User: The target is dynein light chain roadblock-type 1: MAEVEETLKRLQSQKGVQGIIVVNTEGIPIKSTMDNPTTTQYASLMHSFILKARSTVRDIDPQNDLTFLRIRSKKNEIMVAPDKDYFLIVIQNPTE

The starting binder is a nanobody: EVQLVESGGGLVQAGGSLRLSCVASGITVSDSVLAWYRQPPGNERDWVATILGRIILYADSVKGRFTVSRDNAKNTLYLQMNSLEPEDTATYYCWDFWRDIWGQGTLVTVSS

Folding the sequences together gives this model.
């Protein structure tokens, strides 16, 4: 428990990290380092996108599964580490 | 069932090197948020390093000396420890963020 919270603080402190959001499988944010409007926007939009990405990977090869998703745009990079029950979303500068 | 098993600890002289391994089962190392911690004798457990995707974070005390890596084919997380000092003596643990699960630990003793 304490180690989980310390991990989020360490990741948020990394140079270039704009924010971190933990979302459950229904798209509800359960932890966030960002303000409420930003958290709600990312959680809603990313949940839909992640589910489609997961289904696409499985449709191409039913023996496969999505393990990591990265979306790089002009202004940021959105990195998603999916788990069975949660998604960890990291928003960072695109220079990575 | 998720299981983490550390190995590679031992006795080494100051200035030496060791590589620790953490073999995972029940999870995939490449898509996990994993960390190394250490517990010096008689002291609290200290954070060493965390890996998530391409992001790797190190405690200030080990920056430049320790390197985290992974081998996806072997589902193994590594901690390469160089320029070891007596203060690095501890039991080293692998930790999984999502499940809050620890390995059994592997003892590293650095003699002067």
């Amino acid at each position: 428990m304490a180690e989980v919270e310390e991990t989020l603080k360490r990741l948020q402190s990394q140079k270039g990290v704009q924010g971190i959001i933990v979302v459950n499988t229904e798209g509800i944010p359960i932890k966030s380092t960002m303000d409420n409007p930003t958290t709600t926007q990312y959680a809603s939009l990313m949940h839909s996108f992640i589910l489609k990405a997961r289904s696409t990977v499985r449709d191409i090869d039913p023996q496969n599964d999505l393990t990591f998703l990265r979306i790089r745009s002009k202004k940021n990079e959105i990195m998603v580490a999916p788990d069975k029950d949660y998604f960890l979303i990291v928003i960072q500068n695109p220079t990575e | 069932e998720v299981q983490l098993v550390e190995s590679g600890g031992g006795l080494v002289q100051a200035g030496g090197s060791l590589r620790l391994s953490c073999v995972a089962s029940g999870i995939t190392v490449s898509d996990s948020v994993l960390a190394w911690y250490r517990q010096p004798p008689g002291n609290e457990r200290d954070w060493v390093a965390t890996i998530l995707g391409r992001i790797i974070l190190y405690a200030d005390s080990v920056k430049g000396r320790f390197t985290v890596s992974r081998d996806n084919a072997k589902n193994t997380l590594y901690l390469q420890m160089n320029s070891l000092e007596p203060e690095d003596t501890a039991t080293y643990y692998c930790w999984d963020f999502w499940r809050d699960i620890w390995g059994q630990g592997t003892l590293v003793t650095v003699s002067s």

Where do they meet?

Reply: The site combines a target helix bearing Glu3, Val4, Thr7, Leu8, Arg10 and Leu11, strand residues including Val22, Met79 and Leu88, and an acidic loop with Asp83 and Asp85. The nanobody, numbered sequentially along its chain, engages it mainly through its CDR2 and CDR3 loops. All structures and binding outcomes here come from computation, not measurement. Each round is compared with the template, the best design so far.

User: What does asparagine in place of Leu52, in CDR2, do?

Reply: It is predicted to impair binding. Leucine rests against the target's Met79 and Leu88, whereas the variant cannot be placed reliably. A polar amide probably suits that greasy surface poorly. Leucine stays.

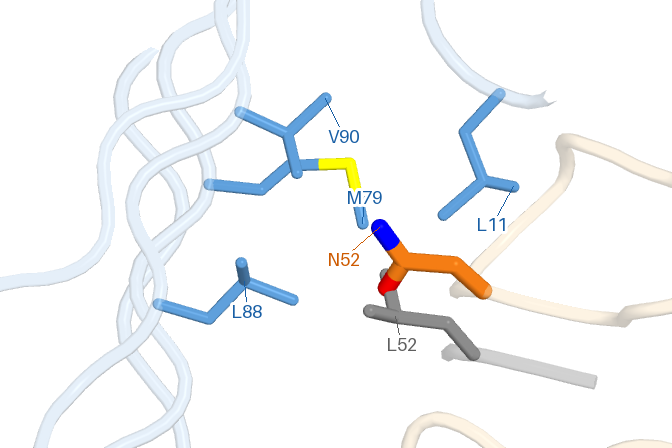
Asparagine in place of Leu52 near target Met79 and Leu88, with the old side chain gray, the new one orange and target residues blue. Each close-up shows one of several predicted models, with close polar atoms joined by dashes; only those that persist from model to model count as bonds in the text.

User: And leucine in place of Ile55, in the same loop?

Reply: Predicted binding is about the same. Isoleucine touches the target's Met79, while leucine only grazes its Leu11. The two are alike in size and chemistry, and the template keeps isoleucine.

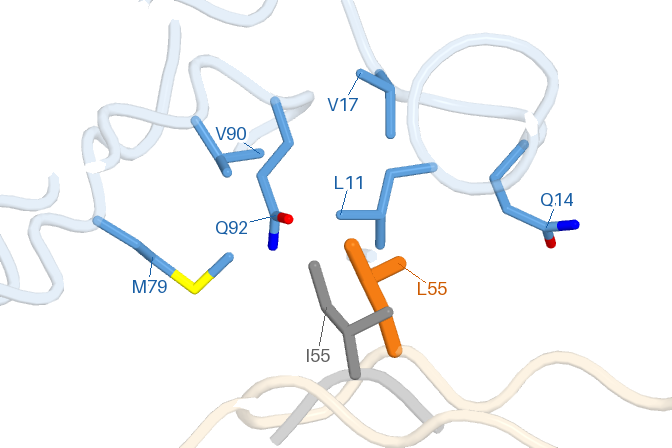
Leucine in place of Ile55, with target Leu11, Gln14 and Met79.

User: What about valine in place of Trp95, in CDR3?

Reply: That underperforms in silico. Tryptophan lies against Glu3 and Val4 on the target helix, and valine yields no dependable model of the complex. Its short side chain probably cannot cover the same surface, so tryptophan remains.

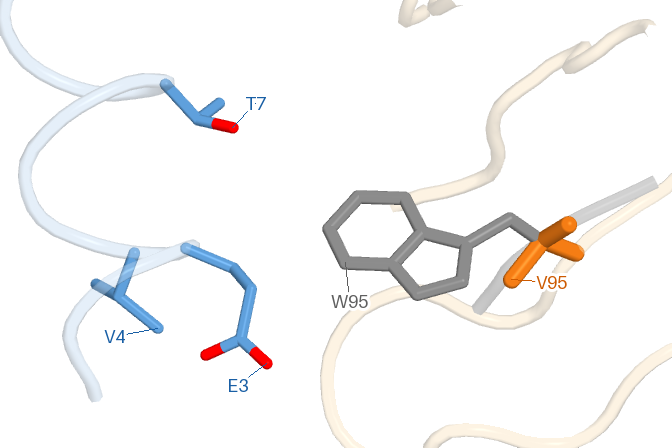
Valine in place of Trp95, with target Glu3, Val4 and Thr7.

User: How does arginine in place of Leu57, in CDR2, fare?

Reply: It is expected to reduce affinity. Leucine contacts the target's Arg10, Leu11 and Gln14. The variant's placement is uncertain, but a positive charge beside Arg10 is a plausible liability. The template is unchanged.

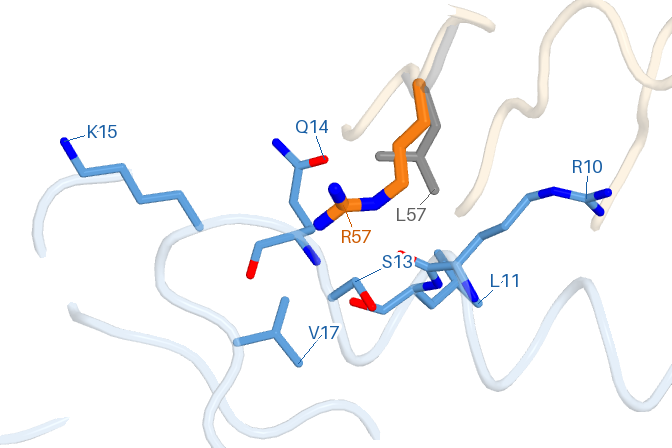
Arginine in place of Leu57, laid onto the earlier design's pose, with target Arg10, Leu11 and Gln14.

User: Next, tryptophan in place of Phe97, in CDR3?

Reply: The substitution is computed to be unfavorable. Phenylalanine nestles among the target's Val4, Thr7 and Leu8, and tryptophan leaves the binding geometry unresolved. The larger ring system may not fit there, and it is not adopted.

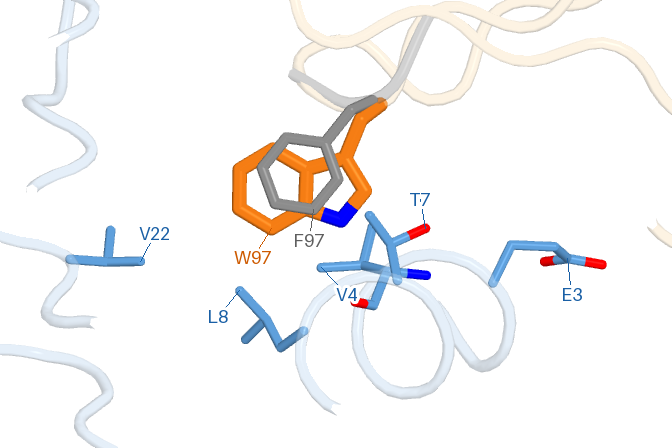
Tryptophan in place of Phe97, laid onto the earlier design's pose, with target Val4, Thr7 and Leu8.

User: And phenylalanine in place of Trp98, next door?

Reply: This is predicted to improve binding. Tryptophan contacts the target's Val22, Asp83, Tyr86, Phe87 and Leu88, and phenylalanine keeps all but Phe87. The binder's Ser32 gains a hydrogen bond to target Asp83, its Phe97 reaches Val22, and its Arg99 adds a salt bridge to Asp85, although its Leu57 loses Leu11. The smaller ring may let neighboring residues settle more snugly. Phe98 enters the template.

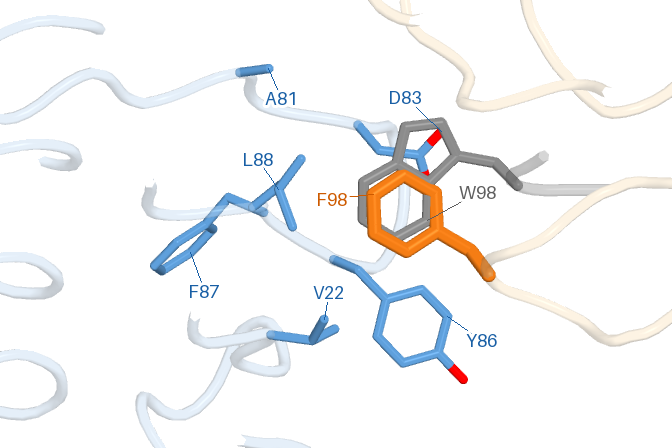
Phenylalanine in place of Trp98, with target Val22, Asp83, Tyr86, Phe87 and Leu88.

User: What happens with phenylalanine in place of Asp31, in CDR1?

Reply: It is computed to be roughly neutral. Aspartate only brushes the target's Thr67, Pro82 and Asp83, while phenylalanine leans on Thr67. That contact seems to add little, and aspartate is retained.

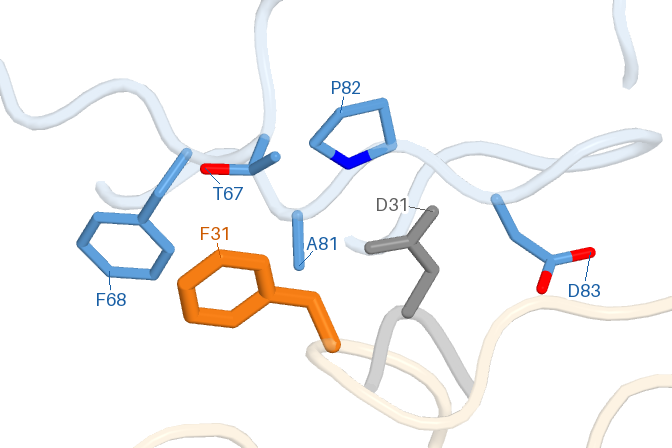
Phenylalanine in place of Asp31, with target Thr67, Pro82 and Asp83.

User: What about leucine in place of Phe97?

Reply: Leucine is predicted to impair binding. The ring touches the target's Val4, Thr7, Leu8 and Val22, whereas leucine meets Thr7 and Leu88 and the nanobody shifts. Binder Asp31 gains target Phe68, and binder Leu52 gains Met79 and Val90. However, the hydrogen bond from binder Ser32 to Asp83 disappears, binder Phe98 leaves Val22, and binder Asp100 leaves Val4. Phenylalanine stays, apparently because its shape helps seat the whole interface.

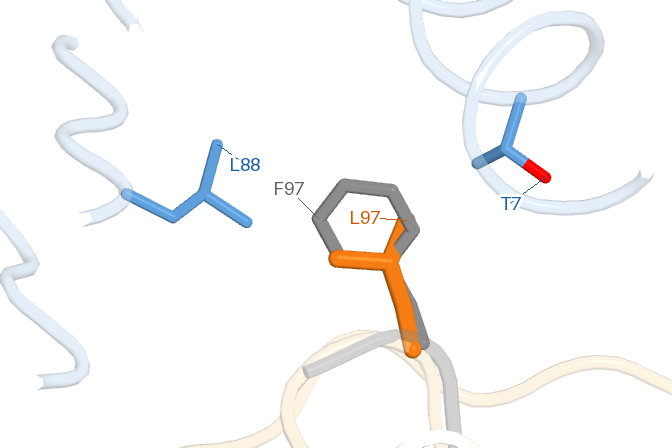
Leucine in place of Phe97, with the old binder laid onto the new pose, beside target Thr7 and Leu88.

User: And serine in place of Asp31?

Reply: Serine is expected to enhance affinity. Where aspartate skims the surface, serine sits against the target's Thr67 and Pro82. It probably benefits from being small and from removing a negative charge near target Asp83. The template now carries Ser31 and Phe98.

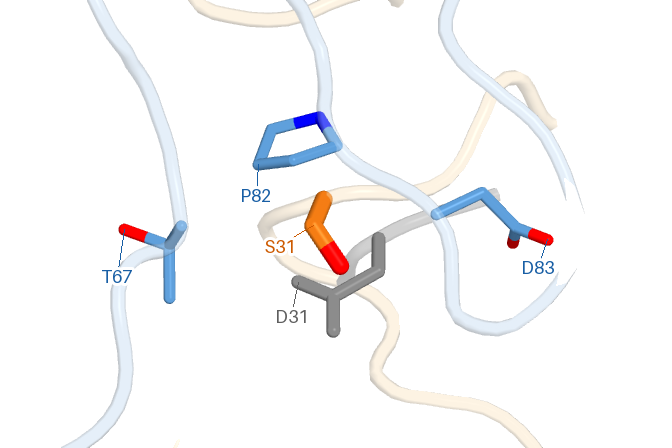
Serine in place of Asp31, with target Thr67, Pro82 and Asp83.

User: How about leucine in place of Gly53, in CDR2?

Reply: Affinity is expected to stay about level. Glycine hardly reaches the target's Phe68, while leucine contacts Phe68, Met79 and Ala81, and binder Ser31 gains a hydrogen bond to the backbone of target Pro82. The contacts do not explain why this brings no benefit. Glycine remains.

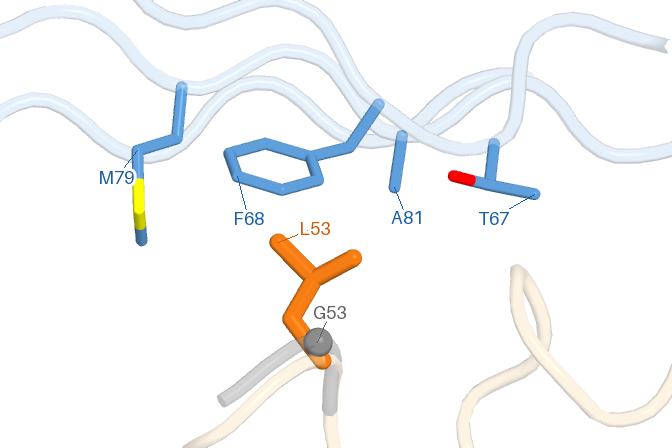
Leucine in place of Gly53, with target Phe68, Met79 and Ala81.

User: What does leucine in place of Phe98 do?

Reply: It underperforms in silico. Leucine keeps the target's Val22, Asp83 and Tyr86 but loses Phe87 and Leu88, both of which phenylalanine touches in the current template. Binder Ser31 picks up target Phe68, and binder Leu52 trades Leu88 for Val90. Tryptophan may be too bulky here and leucine too small, so phenylalanine stays.

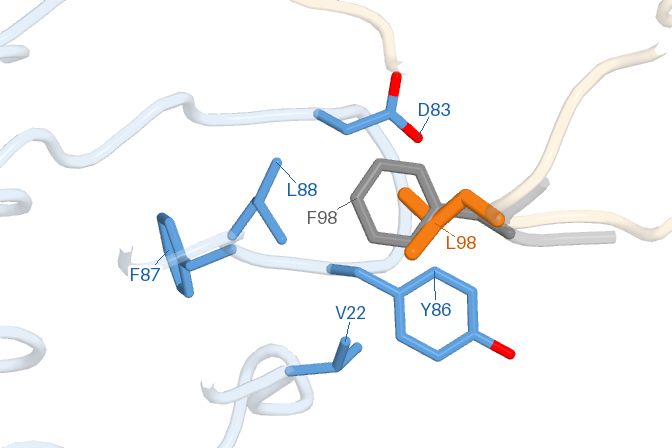
Leucine in place of Phe98, with target Val22, Asp83, Tyr86, Phe87 and Leu88.

User: And isoleucine in place of Thr50, at the start of CDR2?

Reply: That is predicted to impair binding severely. Threonine makes only glancing contact with the target's Thr7, yet isoleucine gives no credible docked arrangement. So faint a contact does not explain the drop, though the extra bulk or the lost hydroxyl may matter. Threonine is kept.

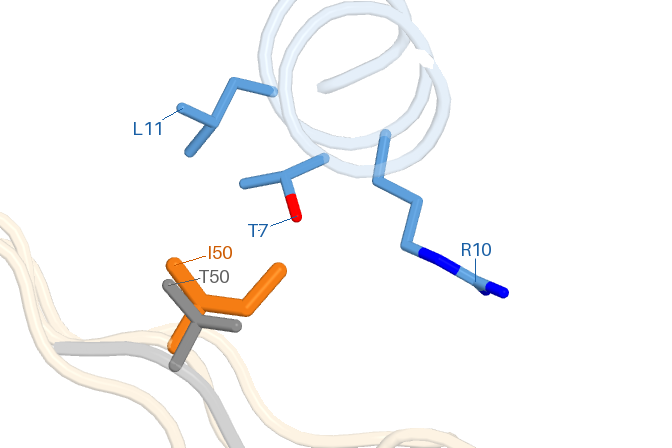
Isoleucine in place of Thr50, with target Thr7, Arg10 and Leu11.

User: What about tyrosine in place of Ser31?

Reply: Tyrosine is computed to be unfavorable. It keeps the target's Thr67 but loses serine's contact with Pro82. Phenylalanine also reaches only Thr67, which suggests that rings cannot tuck against this target loop as serine does. Serine stays.

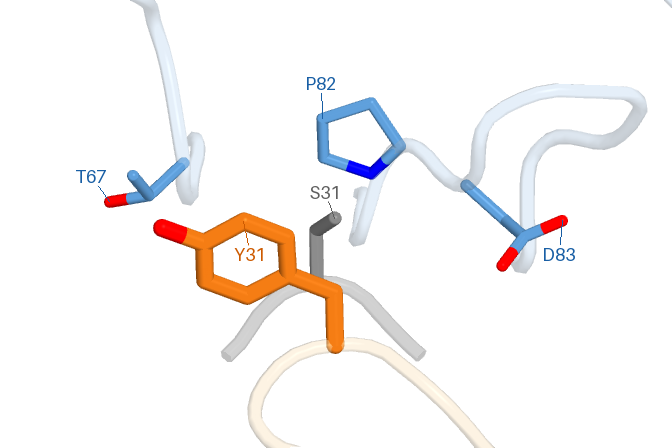
Tyrosine in place of Ser31, with target Thr67, Pro82 and Asp83.

User: And alanine in place of Gly26, in CDR1?

Reply: The predictions show essentially no change. Both residues are at the very edge of contact with the target's Lys84, so an added methyl group probably has little to engage. The template keeps glycine.

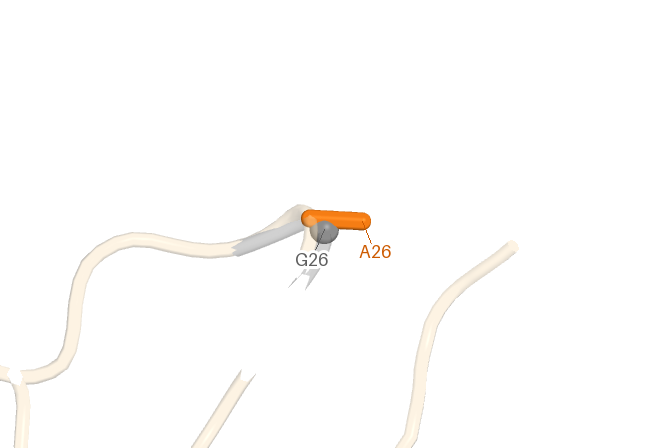
Alanine in place of Gly26, with no target residue close enough to be drawn.

User: How does glutamine in place of Phe97 fare?

Reply: It is expected to reduce affinity sharply. Phenylalanine fills the space among the target's Val4, Thr7, Leu8 and Val22, and with glutamine no trustworthy complex emerges. Taken with tryptophan and leucine, this suggests that the pocket needs both nonpolar character and a particular shape. Phe97 remains.

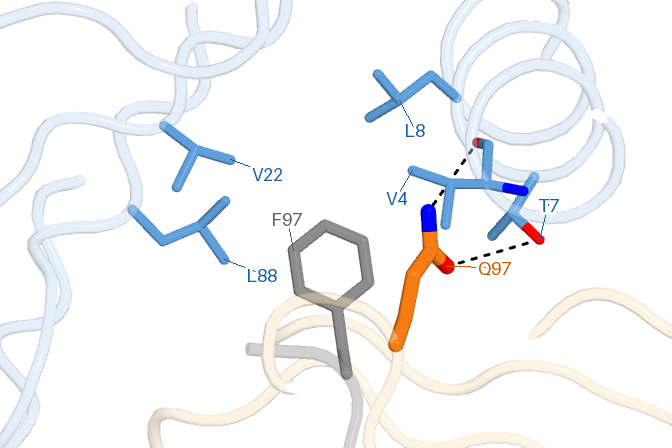
Glutamine in place of Phe97, with target Val4, Thr7, Leu8 and Val22.

User: What does leucine in place of Ile55 do on the present template?

Reply: It again performs about equally in silico. Isoleucine now just grazes the target's Met79, and leucine lightly touches its Leu11 and Gln14. Neither seems to bear much load, and isoleucine stays.

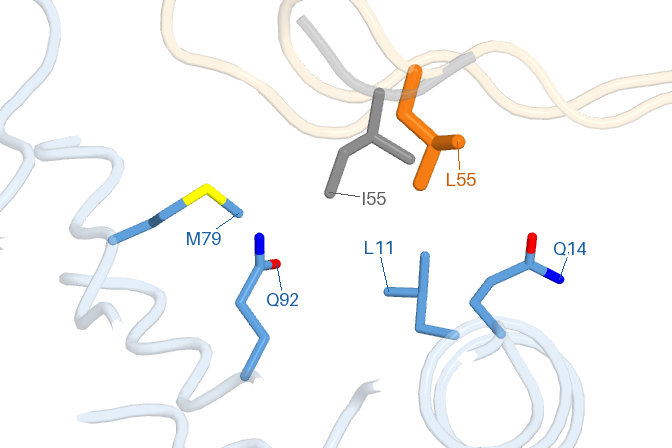
Leucine in place of Ile55, with target Leu11, Gln14 and Met79.

User: And isoleucine in place of Asp100, in CDR3?

Reply: The substitution is predicted to impair binding. Aspartate hydrogen-bonds to the backbone of the target's Met1 and touches Val4, though it lies near the like-charged Glu3. Isoleucine touches Met1 and Val4 but lacks that bond. Binder Trp95 also loses target Thr7 and binder Phe98 loses Val22, while binder Ser31 gains a bond to the Pro82 backbone. The polar anchor seems worth the nearby repulsion, so aspartate is retained.

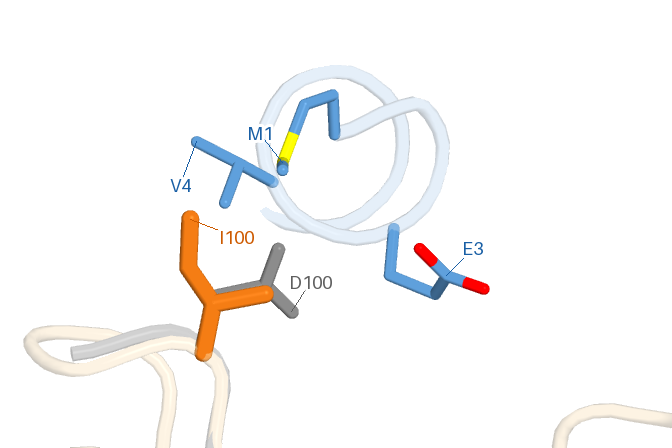
Isoleucine in place of Asp100, with target Met1, Glu3 and Val4.

User: What about glutamine in place of Arg99, beside it?

Reply: Glutamine is computed to be unfavorable. Arginine's salt bridges with the target's Asp83 and Asp85 become hydrogen bonds. Binder Phe98 loses target Val22 and binder Asp100 loses Val4, though binder Ser31 again bonds to the Pro82 backbone. The acidic loop appears to prefer a full positive charge, and arginine stays.

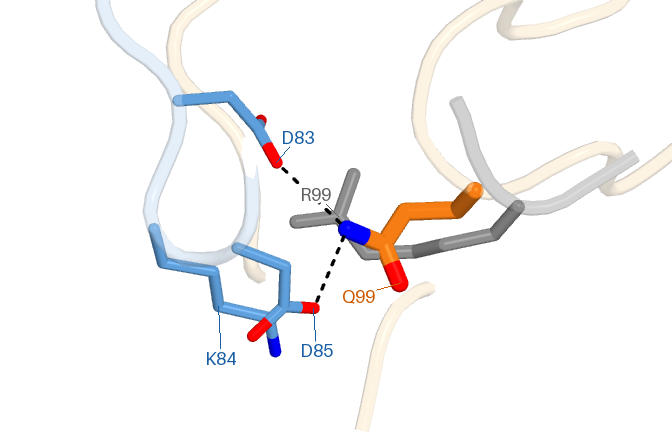
Glutamine in place of Arg99, with target Asp83, Lys84 and Asp85.

User: And alanine in place of Leu52?

Reply: Alanine outperforms the template in silico. Leucine at this stage touches the target's Leu11 and Leu88, and alanine keeps only Leu11. However, binder Ser31 gains the hydrogen bond to the backbone of target Pro82, binder Arg54 meets Phe68, and binder Ile55 meets Leu11. A small nonpolar residue may let CDR2 settle closer without bringing asparagine's polar group onto a hydrophobic surface. Ala52 joins the template.

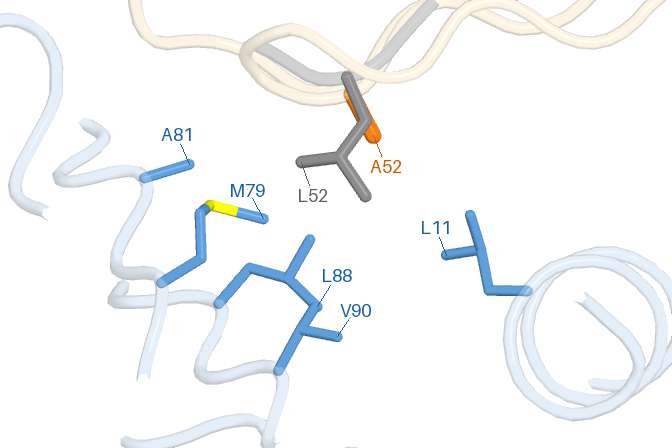
Alanine in place of Leu52, with target Leu11, Met79 and Leu88.

User: Which design comes out best overall?

Reply: It combines serine in place of Asp31, alanine in place of Leu52 and phenylalanine in place of Trp98. It is predicted to bind far better than the starting nanobody, with moderate confidence in the modelled interface.

Its sequence is: EVQLVESGGGLVQAGGSLRLSCVASGITVSSSVLAWYRQPPGNERDWVATIAGRIILYADSVKGRFTVSRDNAKNTLYLQMNSLEPEDTATYYCWDFFRDIWGQGTLVTVSS

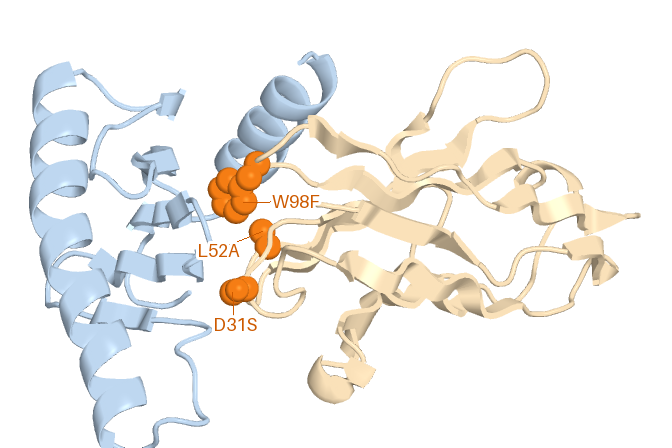
The whole final complex, with the target pale blue, the binder pale orange and the side chains that differ from the start as orange spheres.

User: So what does this target want from a binder?

Reply: The predictions favor an aromatic CDR3 core of well-matched size. Binder Trp95 covers the target's Glu3, Val4 and Thr7, binder Phe97 fits among Val4, Thr7, Leu8 and Val22, and binder Phe98 lies against Val22, Tyr86, Phe87 and Leu88. At both phenylalanine positions, tryptophan and leucine are computed to do worse.

Around that core, they favor a positive Arg99 facing the target's Asp83 and Asp85, and Asp100 bonding to the backbone of target Met1. In CDR1, a small Ser31 bonds to the backbone of target Pro82, while Ser32 bonds to target Asp83. In CDR2, they favor a small nonpolar Ala52, with Thr50 and Leu57 retained. The substitutions tried at binder positions 26, 53 and 55 make little predicted difference.

The predictions argue most strongly against glutamine at binder position 97 and isoleucine at 50. They also disfavor asparagine at 52, arginine at 57, tyrosine at 31, valine at 95 and uncharged replacements at 99 and 100. Every retained substitution makes a side chain smaller, so in these models a close fit appears to count for more than added bulk.